How does a binder grip a surface made of charged side chains, exposed backbone and a few leucines? Polar groups that give up water need well-placed partners, while nonpolar ones need a snug fit. That is the problem posed by this site on the bifunctional precorrin-2 dehydrogenase/sirohydrochlorin ferrochelatase of Peptostreptococcus porci. All structures and outcomes here come from computational prediction, and real binding may differ.

Our target sequence: MFFPMMIDIEQMKVLIVGGGKIAYRKYNNVAMYANNITIVAKSFNESFLKEEFLKDNTDVKLLEKGFELSDLDGYDMVYAATDDRALNMAISEHCHSKKILVNSVDNHENSSFINMG

Our starting nanobody: QVQLVESGGGLVQTGDSLRLSCAASGRTISDYIMGWFRQAPGKERELVAAIGQSGSSTYYADFAKGRFTISRDNAKNMLYLRMSSLKPEDTAVYYCAAIDSSLDYISRRRPIYWGQGTQVTVSS

Folding the sequences together gives this model.
């Protein structure tokens, strides 16, 4: 059962897994609140590589690589925001086992937190 | 610190093709988003194309779409720009850039490392 709260994420290490339009929206939502954001994806939507994004979003780390579950270790908060439902589930299961906060963008059952809007 | 040296510029005619190369040393380019920028006299430096660390994702400015191709060879530590259907408007100094994707927590700025540039001149 989700309990409503306000949490200060400014100093948290946030990871977004995915490089598509959903990941882009999640980044823009969380960027107002967090100072330590990494985005990892096999490939990035061109919105992440535009001059405007790269110049304006100087405090985000963009990693284009193959994702491994060990990439999740050491983060406080994770968004599983890929278009691969099985990968999103595997990310969520790993995060639960490690007590890492996880939002699976396509399934609240796999999430330990949700954003209220 | 990564060091970048461009080559392959020169004088060509409208409609010609040209391939720019960028040799990197000091660090592997596999850690960087790479880009080609250009600067015409009296204009601001502008992004031509960018490519992600693995080469899977690319971006092209509108003027470059369909005419230019960015590519990278991480094993050889090289970045390339193949330019076709060149126009006089493409006349500029072309710069190779390594865009650090790491967060610099203290400065809160994304470092960009620049080459010295190579001149491309397209005659009528």

Numbering is sequential along each chain, with no antibody scheme. Initially, the binder's CDR2 loop gathers around target Glu64, while CDR3 reaches the target loop around Thr58 and Asp59. Each candidate adds substitutions to the best design so far, the parent.

## Candidate 1

We change Ser56 to Asp and Ser57 to Thr, and estimated affinity falls far below the parent's. No reliable binding mode emerges. In the parent, both CDR2 serines hydrogen-bond to target Glu64, and Ser57 also bonds to the target's Phe44 backbone. Aspartate may repel the glutamate, or threonine's methyl may crowd the fit.

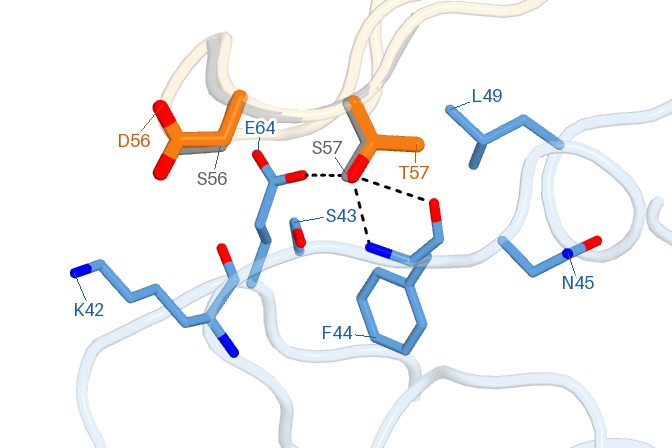
Ser56 to Asp and Ser57 to Thr near target Phe44 and Glu64, with old side chains gray, new ones orange and target residues blue. Here and below, any dashes link polar atoms that lie close in one sampled model; the text follows the consensus of the predictions, so the two can differ.

## Candidate 2

With Gly52 to Ala and Tyr105 to Gln, the binder is predicted to bind worse. Alanine packs against target Glu64, which glycine only grazed, but binder Ser54 loses its packing there and Ser56 trades its backbone bond for other hydrogen bonds. Neither residue at 105 makes lasting contact, so a disturbed CDR2 is the likelier explanation.

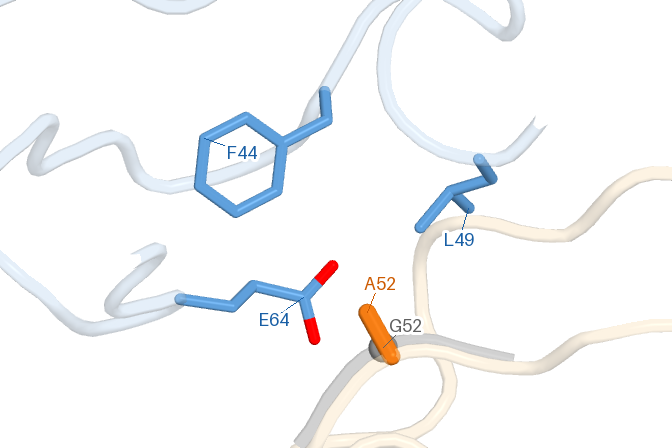
Gly52 to Ala beside target Phe44, Leu49 and Glu64.

## Candidate 3

When Gln53 to Arg and Leu103 to Glu are introduced, predicted binding declines sharply. The model cannot place the binder convincingly. Gln53 had bonded to the target backbone at Leu62 and Glu64, a geometry arginine may miss. Leu103 had rested on target Asn36 and Asp59, where glutamate could meet repulsion.

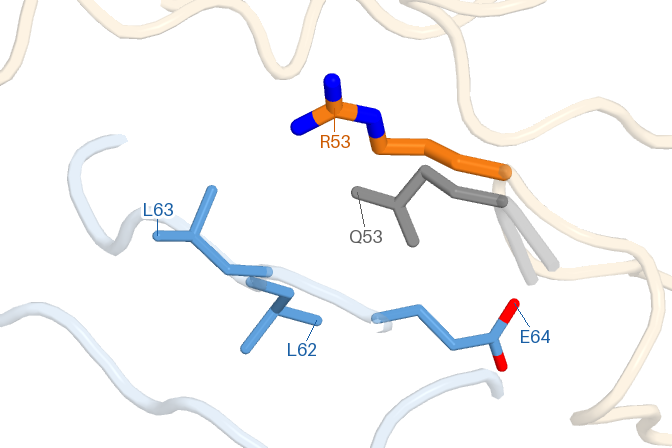
Gln53 to Arg beside target Leu62, Leu63 and Glu64.

## Candidate 4

Checked in silico, Ser56 to Ala with Leu103 to Ile looks like an upgrade. Alanine keeps the backbone bond to target Glu64 and adds packing on Ser43, suggesting that the hydroxyl is dispensable. Isoleucine leaves target Asn36 but stays on Asp59. This pair becomes the parent.

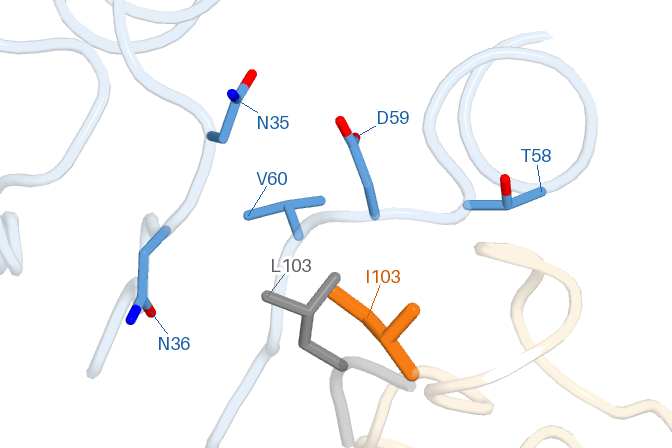
Leu103 to Ile near target Asn36 and Asp59.

## Candidate 5

Gly52 to Asp and Ser57 to Glu push predicted binding steeply downward. We get no trustworthy complex. Both positions lie by target Glu64, so the new acids probably repel it, and Ser57's hydrogen-bonding hydroxyl is gone.

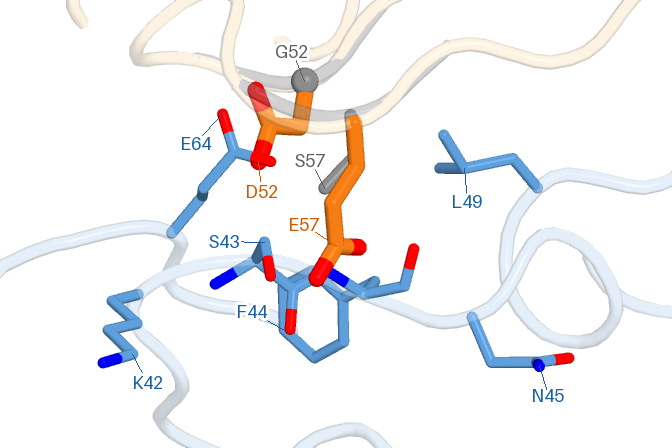
Gly52 to Asp and Ser57 to Glu, overlaid on the parent's pose near target Phe44 and Glu64.

## Candidate 6

For Arg109 to Leu with Arg110 to Val, estimated affinity is much lower than the parent's. The binder's placement becomes uncertain. In CDR3, Arg109 only brushed target Thr58, but Arg110 packed on it and bonded to the backbone of target Asn57 and Val60. Valine's side chain cannot donate such bonds, which may explain the loss.

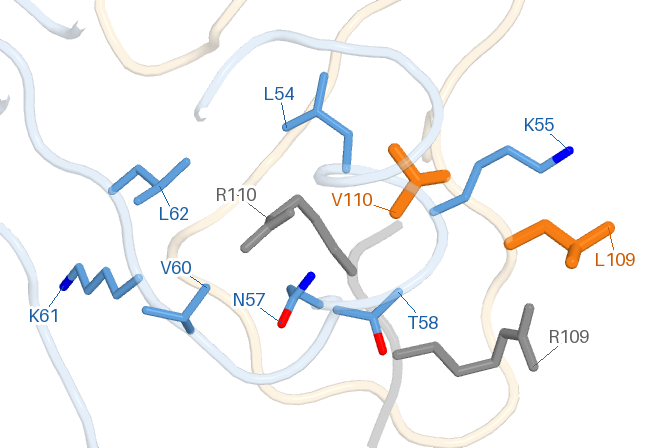
Arg109 to Leu and Arg110 to Val, overlaid on the parent's pose near target Asn57, Thr58 and Val60.

## Candidate 7

If we change Ser54 to Lys and Ile103 to Ser, the binder is expected to bind better. Lysine gives up serine's side-chain bond to target Glu64 but retains the backbone bond and packing. Its charge may suit that acid, though no salt bridge appears. Ser103 leaves target Asp59 and only skims Lys61, while binder Ser101 gains a bond to the target's Leu62 backbone. We carry both forward.

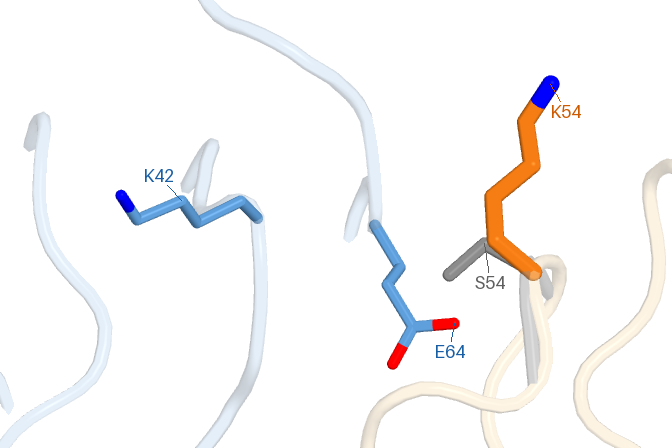
Ser54 to Lys near target Lys42 and Glu64.

## Candidate 8

Introduce Gly52 to Ser, Gly55 to His, Ile99 to Trp and Arg110 to His, and predicted binding drops heavily. No dependable arrangement is found. Three substitutions add bulk, two of them by target Glu64 and one by target Leu54. Histidine at 110 also lacks arginine's reach toward the target backbone. Any could contribute.

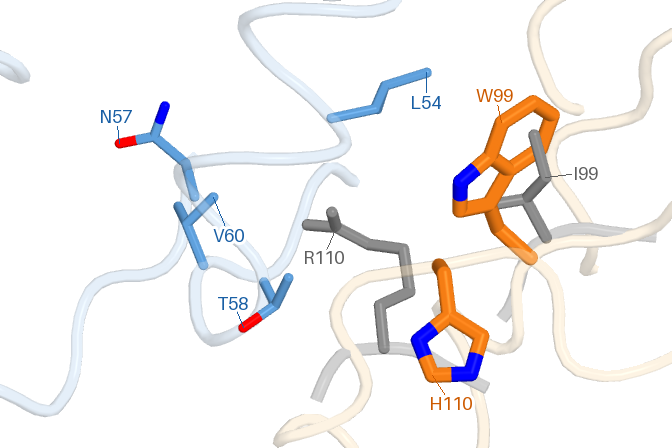
Ile99 to Trp and Arg110 to His, overlaid on the parent's pose near target Leu54, Asn57 and Val60.

## Candidate 9

In silico, Ala50 to Val with Gly55 to Ser looks like a major downgrade. The complex is left unresolved. Ala50 lay lightly against target Leu49, and Gly55 bonded through its backbone to target Glu64. Valine may be too broad, or the loop may need a bend that only glycine makes easily.

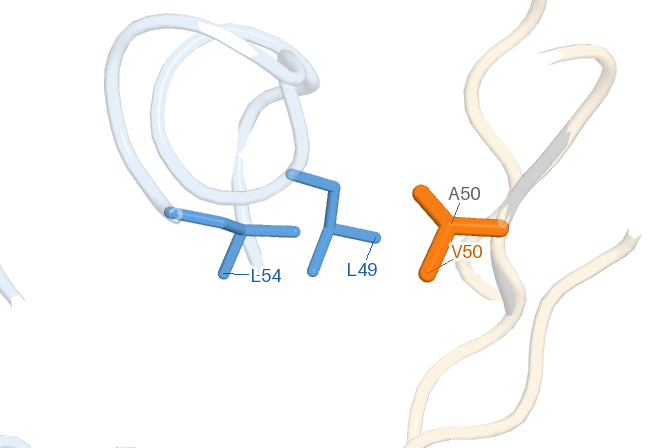
Ala50 to Val, overlaid on the parent's pose beside target Leu49 and Leu54.

## Candidate 10

Ala50 to Phe and Arg110 to Ile send computed binding far downward. The model settles on no clear orientation. A ring may not fit beside target Leu49, and isoleucine cannot reproduce arginine's bonds to the target backbone at Leu54, Asn57 and Val60.

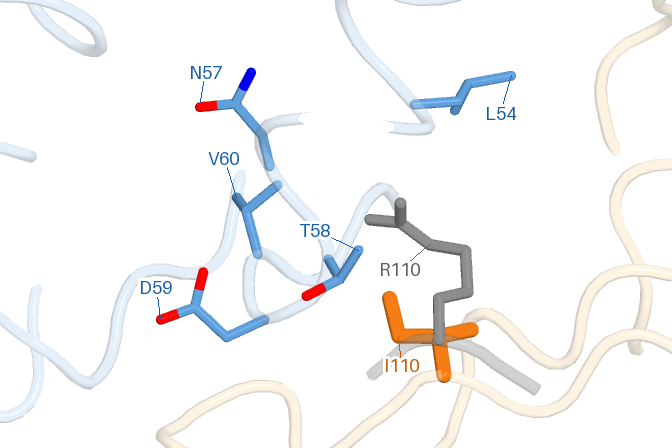
Arg110 to Ile, overlaid on the parent's pose near target Leu54, Asn57 and Val60.

## Candidate 11

With Ser101 to Leu and Arg110 to Tyr, estimated affinity lies far beneath the parent's. No credible complex forms. Leucine removes the hydroxyl that bonded to the target's Leu62 backbone, and tyrosine's single donor is probably a poor stand-in for arginine's several.

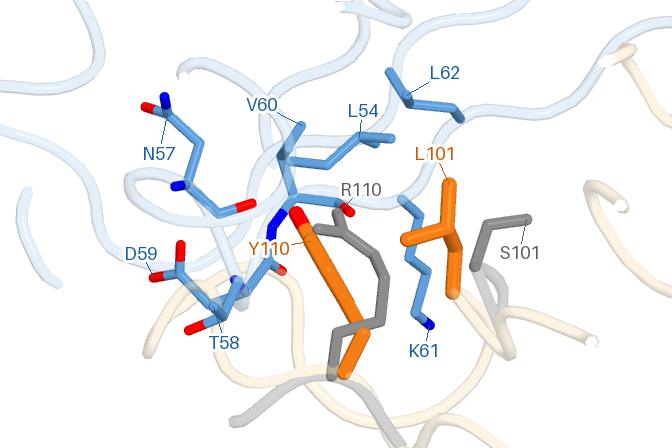
Ser101 to Leu and Arg110 to Tyr, overlaid on the parent's pose near target Asn57, Val60 and Leu62.

## Candidate 12

Make Gly55 to His and Arg110 to His, and the binder should, by prediction, bind much worse. Its position is again uncertain. These two from candidate 8 thus do severe damage on their own, perhaps by disturbing both the turn at target Glu64 and the bonds around target Asn57.

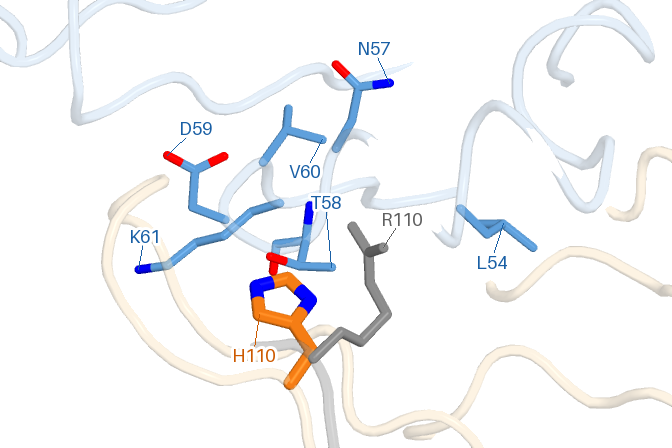
Arg110 to His, overlaid on the parent's pose near target Leu54, Asn57 and Val60.

## Candidate 13

When we introduce Ala56 to Leu, Ser103 to Ala, Tyr105 to Asp and Arg110 to Gly, modelled binding declines greatly. Leu56 stays on target Glu64 but loses Ser43. Gly110 offers only a backbone bond to target Thr58 in place of arginine's network. Contacts at 103 and 105 hardly change, although the added acid may suit this region poorly.

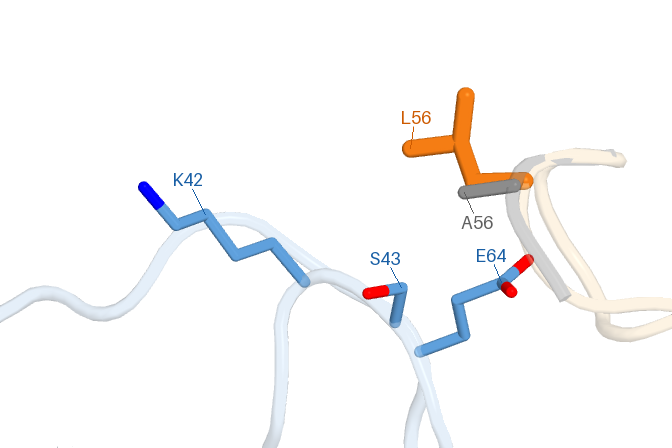
Ala56 to Leu near target Ser43 and Glu64.

## Candidate 14

Lys54 to Leu, Ser57 to Lys, Ser101 to Lys and Ser103 to Glu look like a severe downgrade in silico. No placement is convincing. Long lysines replace serines that bonded to the target backbone at Phe44 and Leu62, possibly overfilling those spaces, but we cannot separate the four effects.

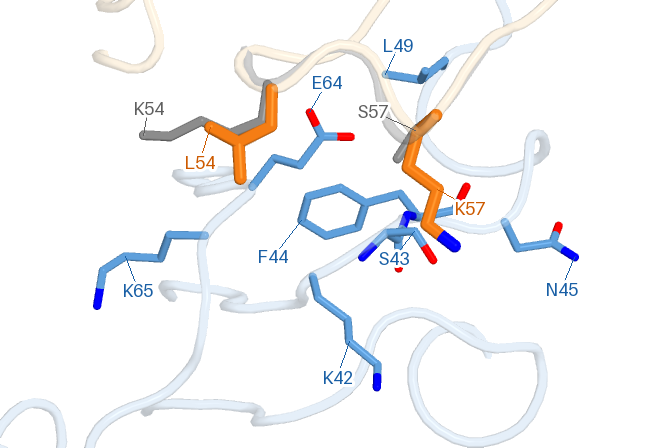
Lys54 to Leu and Ser57 to Lys, overlaid on the parent's pose near target Phe44 and Glu64.

## Candidate 15

Ser101 to Val and Pro111 to Tyr push predicted binding upward. Valine packs on target Leu62 and pairs with it backbone to backbone, plausibly helped by valine's preference for extended strands. Binder Ile33 loses its packing on Leu62, while Tyr105 gains target Asn35 and Asn36. Position 111 makes no lasting contact before or after, so its role is unclear. Both substitutions join the parent.

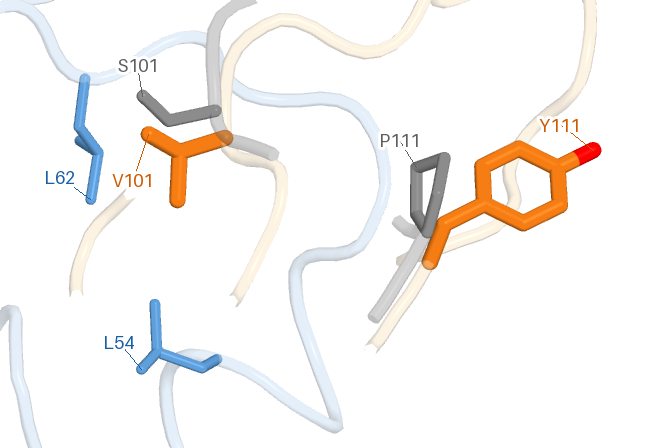
Ser101 to Val and Pro111 to Tyr with target Leu54 and Leu62.

## Candidate 16

For Ala50 to Asn, Tyr105 to Arg, Arg109 to Gln and Arg110 to Lys, estimated affinity exceeds the parent's. Asn50 trades packing on target Leu49 for a bond to its backbone. Arg105 gives up tyrosine's contacts with target Gln11, Asn35 and Asn36 but forms a salt bridge with Asp59.

Neither Gln109 nor Lys110 holds the target. Instead, binder Tyr111 bonds to the target's Leu54 backbone, Asp104 pairs with target Lys61, and Arg108 now bonds to the target's Thr58 backbone. Framework Leu47 loses its bond to target Glu51. Arg110 is therefore replaceable here, perhaps because its neighbors take over and lysine preserves the charge. All four go forward.

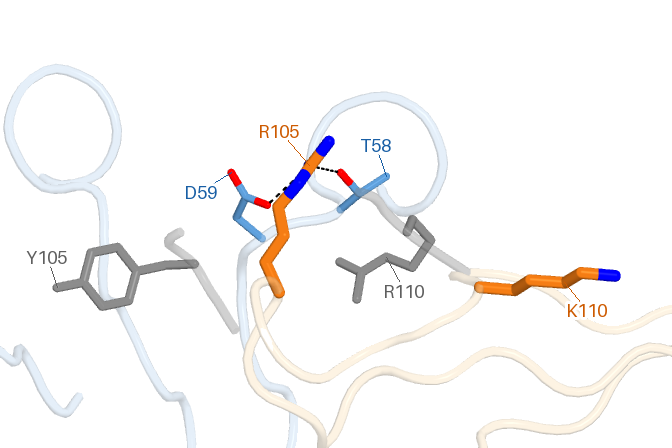
Tyr105 to Arg and Arg110 to Lys near target Thr58 and Asp59, with the previous binder overlaid on the new pose.

## Candidate 17

If Asn50 reverts to Ala and we change Tyr111 to Ser, the binder is predicted to bind far worse. The bonds to the target backbone at Leu49 and Leu54 vanish, along with tyrosine's packing on target Leu54 and Thr58 and Arg108's bond. Binder Leu47 regains target Glu51 and Ile33 packs on Leu54, apparently too little compensation.

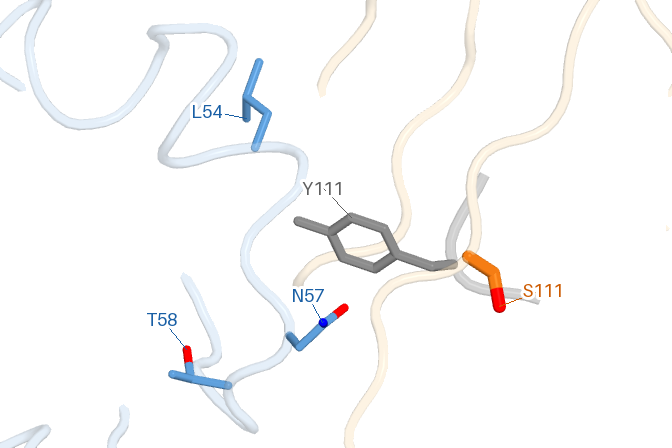
Tyr111 to Ser near target Leu54, Asn57 and Thr58.

## Candidate 18

With Ile33 to Pro and Gly55 to Phe, predicted binding falls steeply. No reliable complex results. Ile33, in CDR1, only grazed target Leu49, Leu54 and Leu62, but proline could distort the binder's backbone, and phenylalanine may strain the turn at target Glu64.

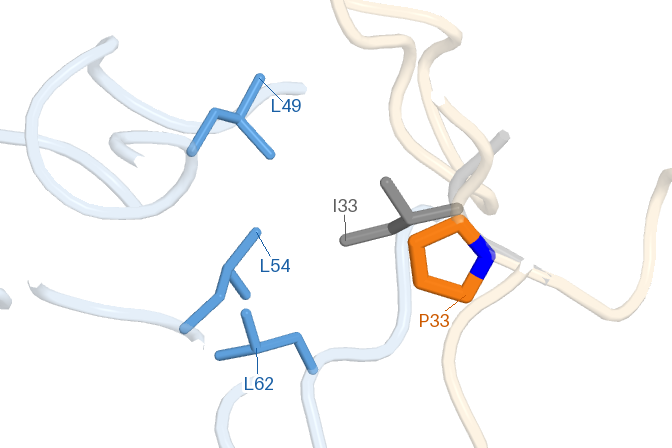
Ile33 to Pro, overlaid on the parent's pose near target Leu49, Leu54 and Leu62.

## What this target wants

Candidate 16 is our best design, combining the substitutions of candidates 4, 7, 15 and 16. It has a confidently modelled interface and is predicted to bind far better than the start.

Its sequence: QVQLVESGGGLVQTGDSLRLSCAASGRTISDYIMGWFRQAPGKERELVANIGQKGASTYYADFAKGRFTISRDNAKNMLYLRMSSLKPEDTAVYYCAAIDVSSDRISRQKYIYWGQGTQVTVSS

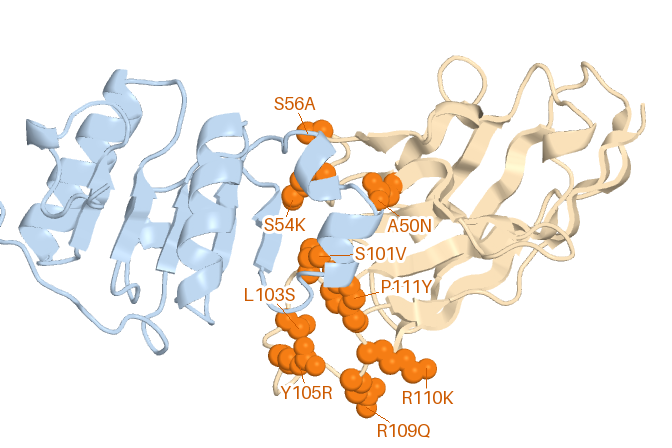
The whole final complex, with the target pale blue, the binder pale orange and side chains that differ from the start as orange spheres.

The predictions favor a CDR2 whose backbone, from 53 through 57, surrounds target Glu64. That loop fares best with Gly52, Gly55 and a small Ala56, while Gln53 and Ser57 bond to the target backbone. Nearby, binder Asn50 bonds to target Leu49, Tyr59 packs on target Glu46, Leu49 and Lys50, and Leu47 rests on target Glu51.

In CDR3, they favor a compact, branched Val101 against target Leu62 and complementary charges: Arg105 for target Asp59, Asp104 for target Lys61. The target backbone from Leu54 to Val60 appears to need hydrogen-bond donors, either Arg110 or Tyr111 with Arg108.

They argue against acids near target Glu64, bulk within the CDR2 turn, and removing those donors without replacement. Because substitutions always came in groups, each single-residue preference remains an inference.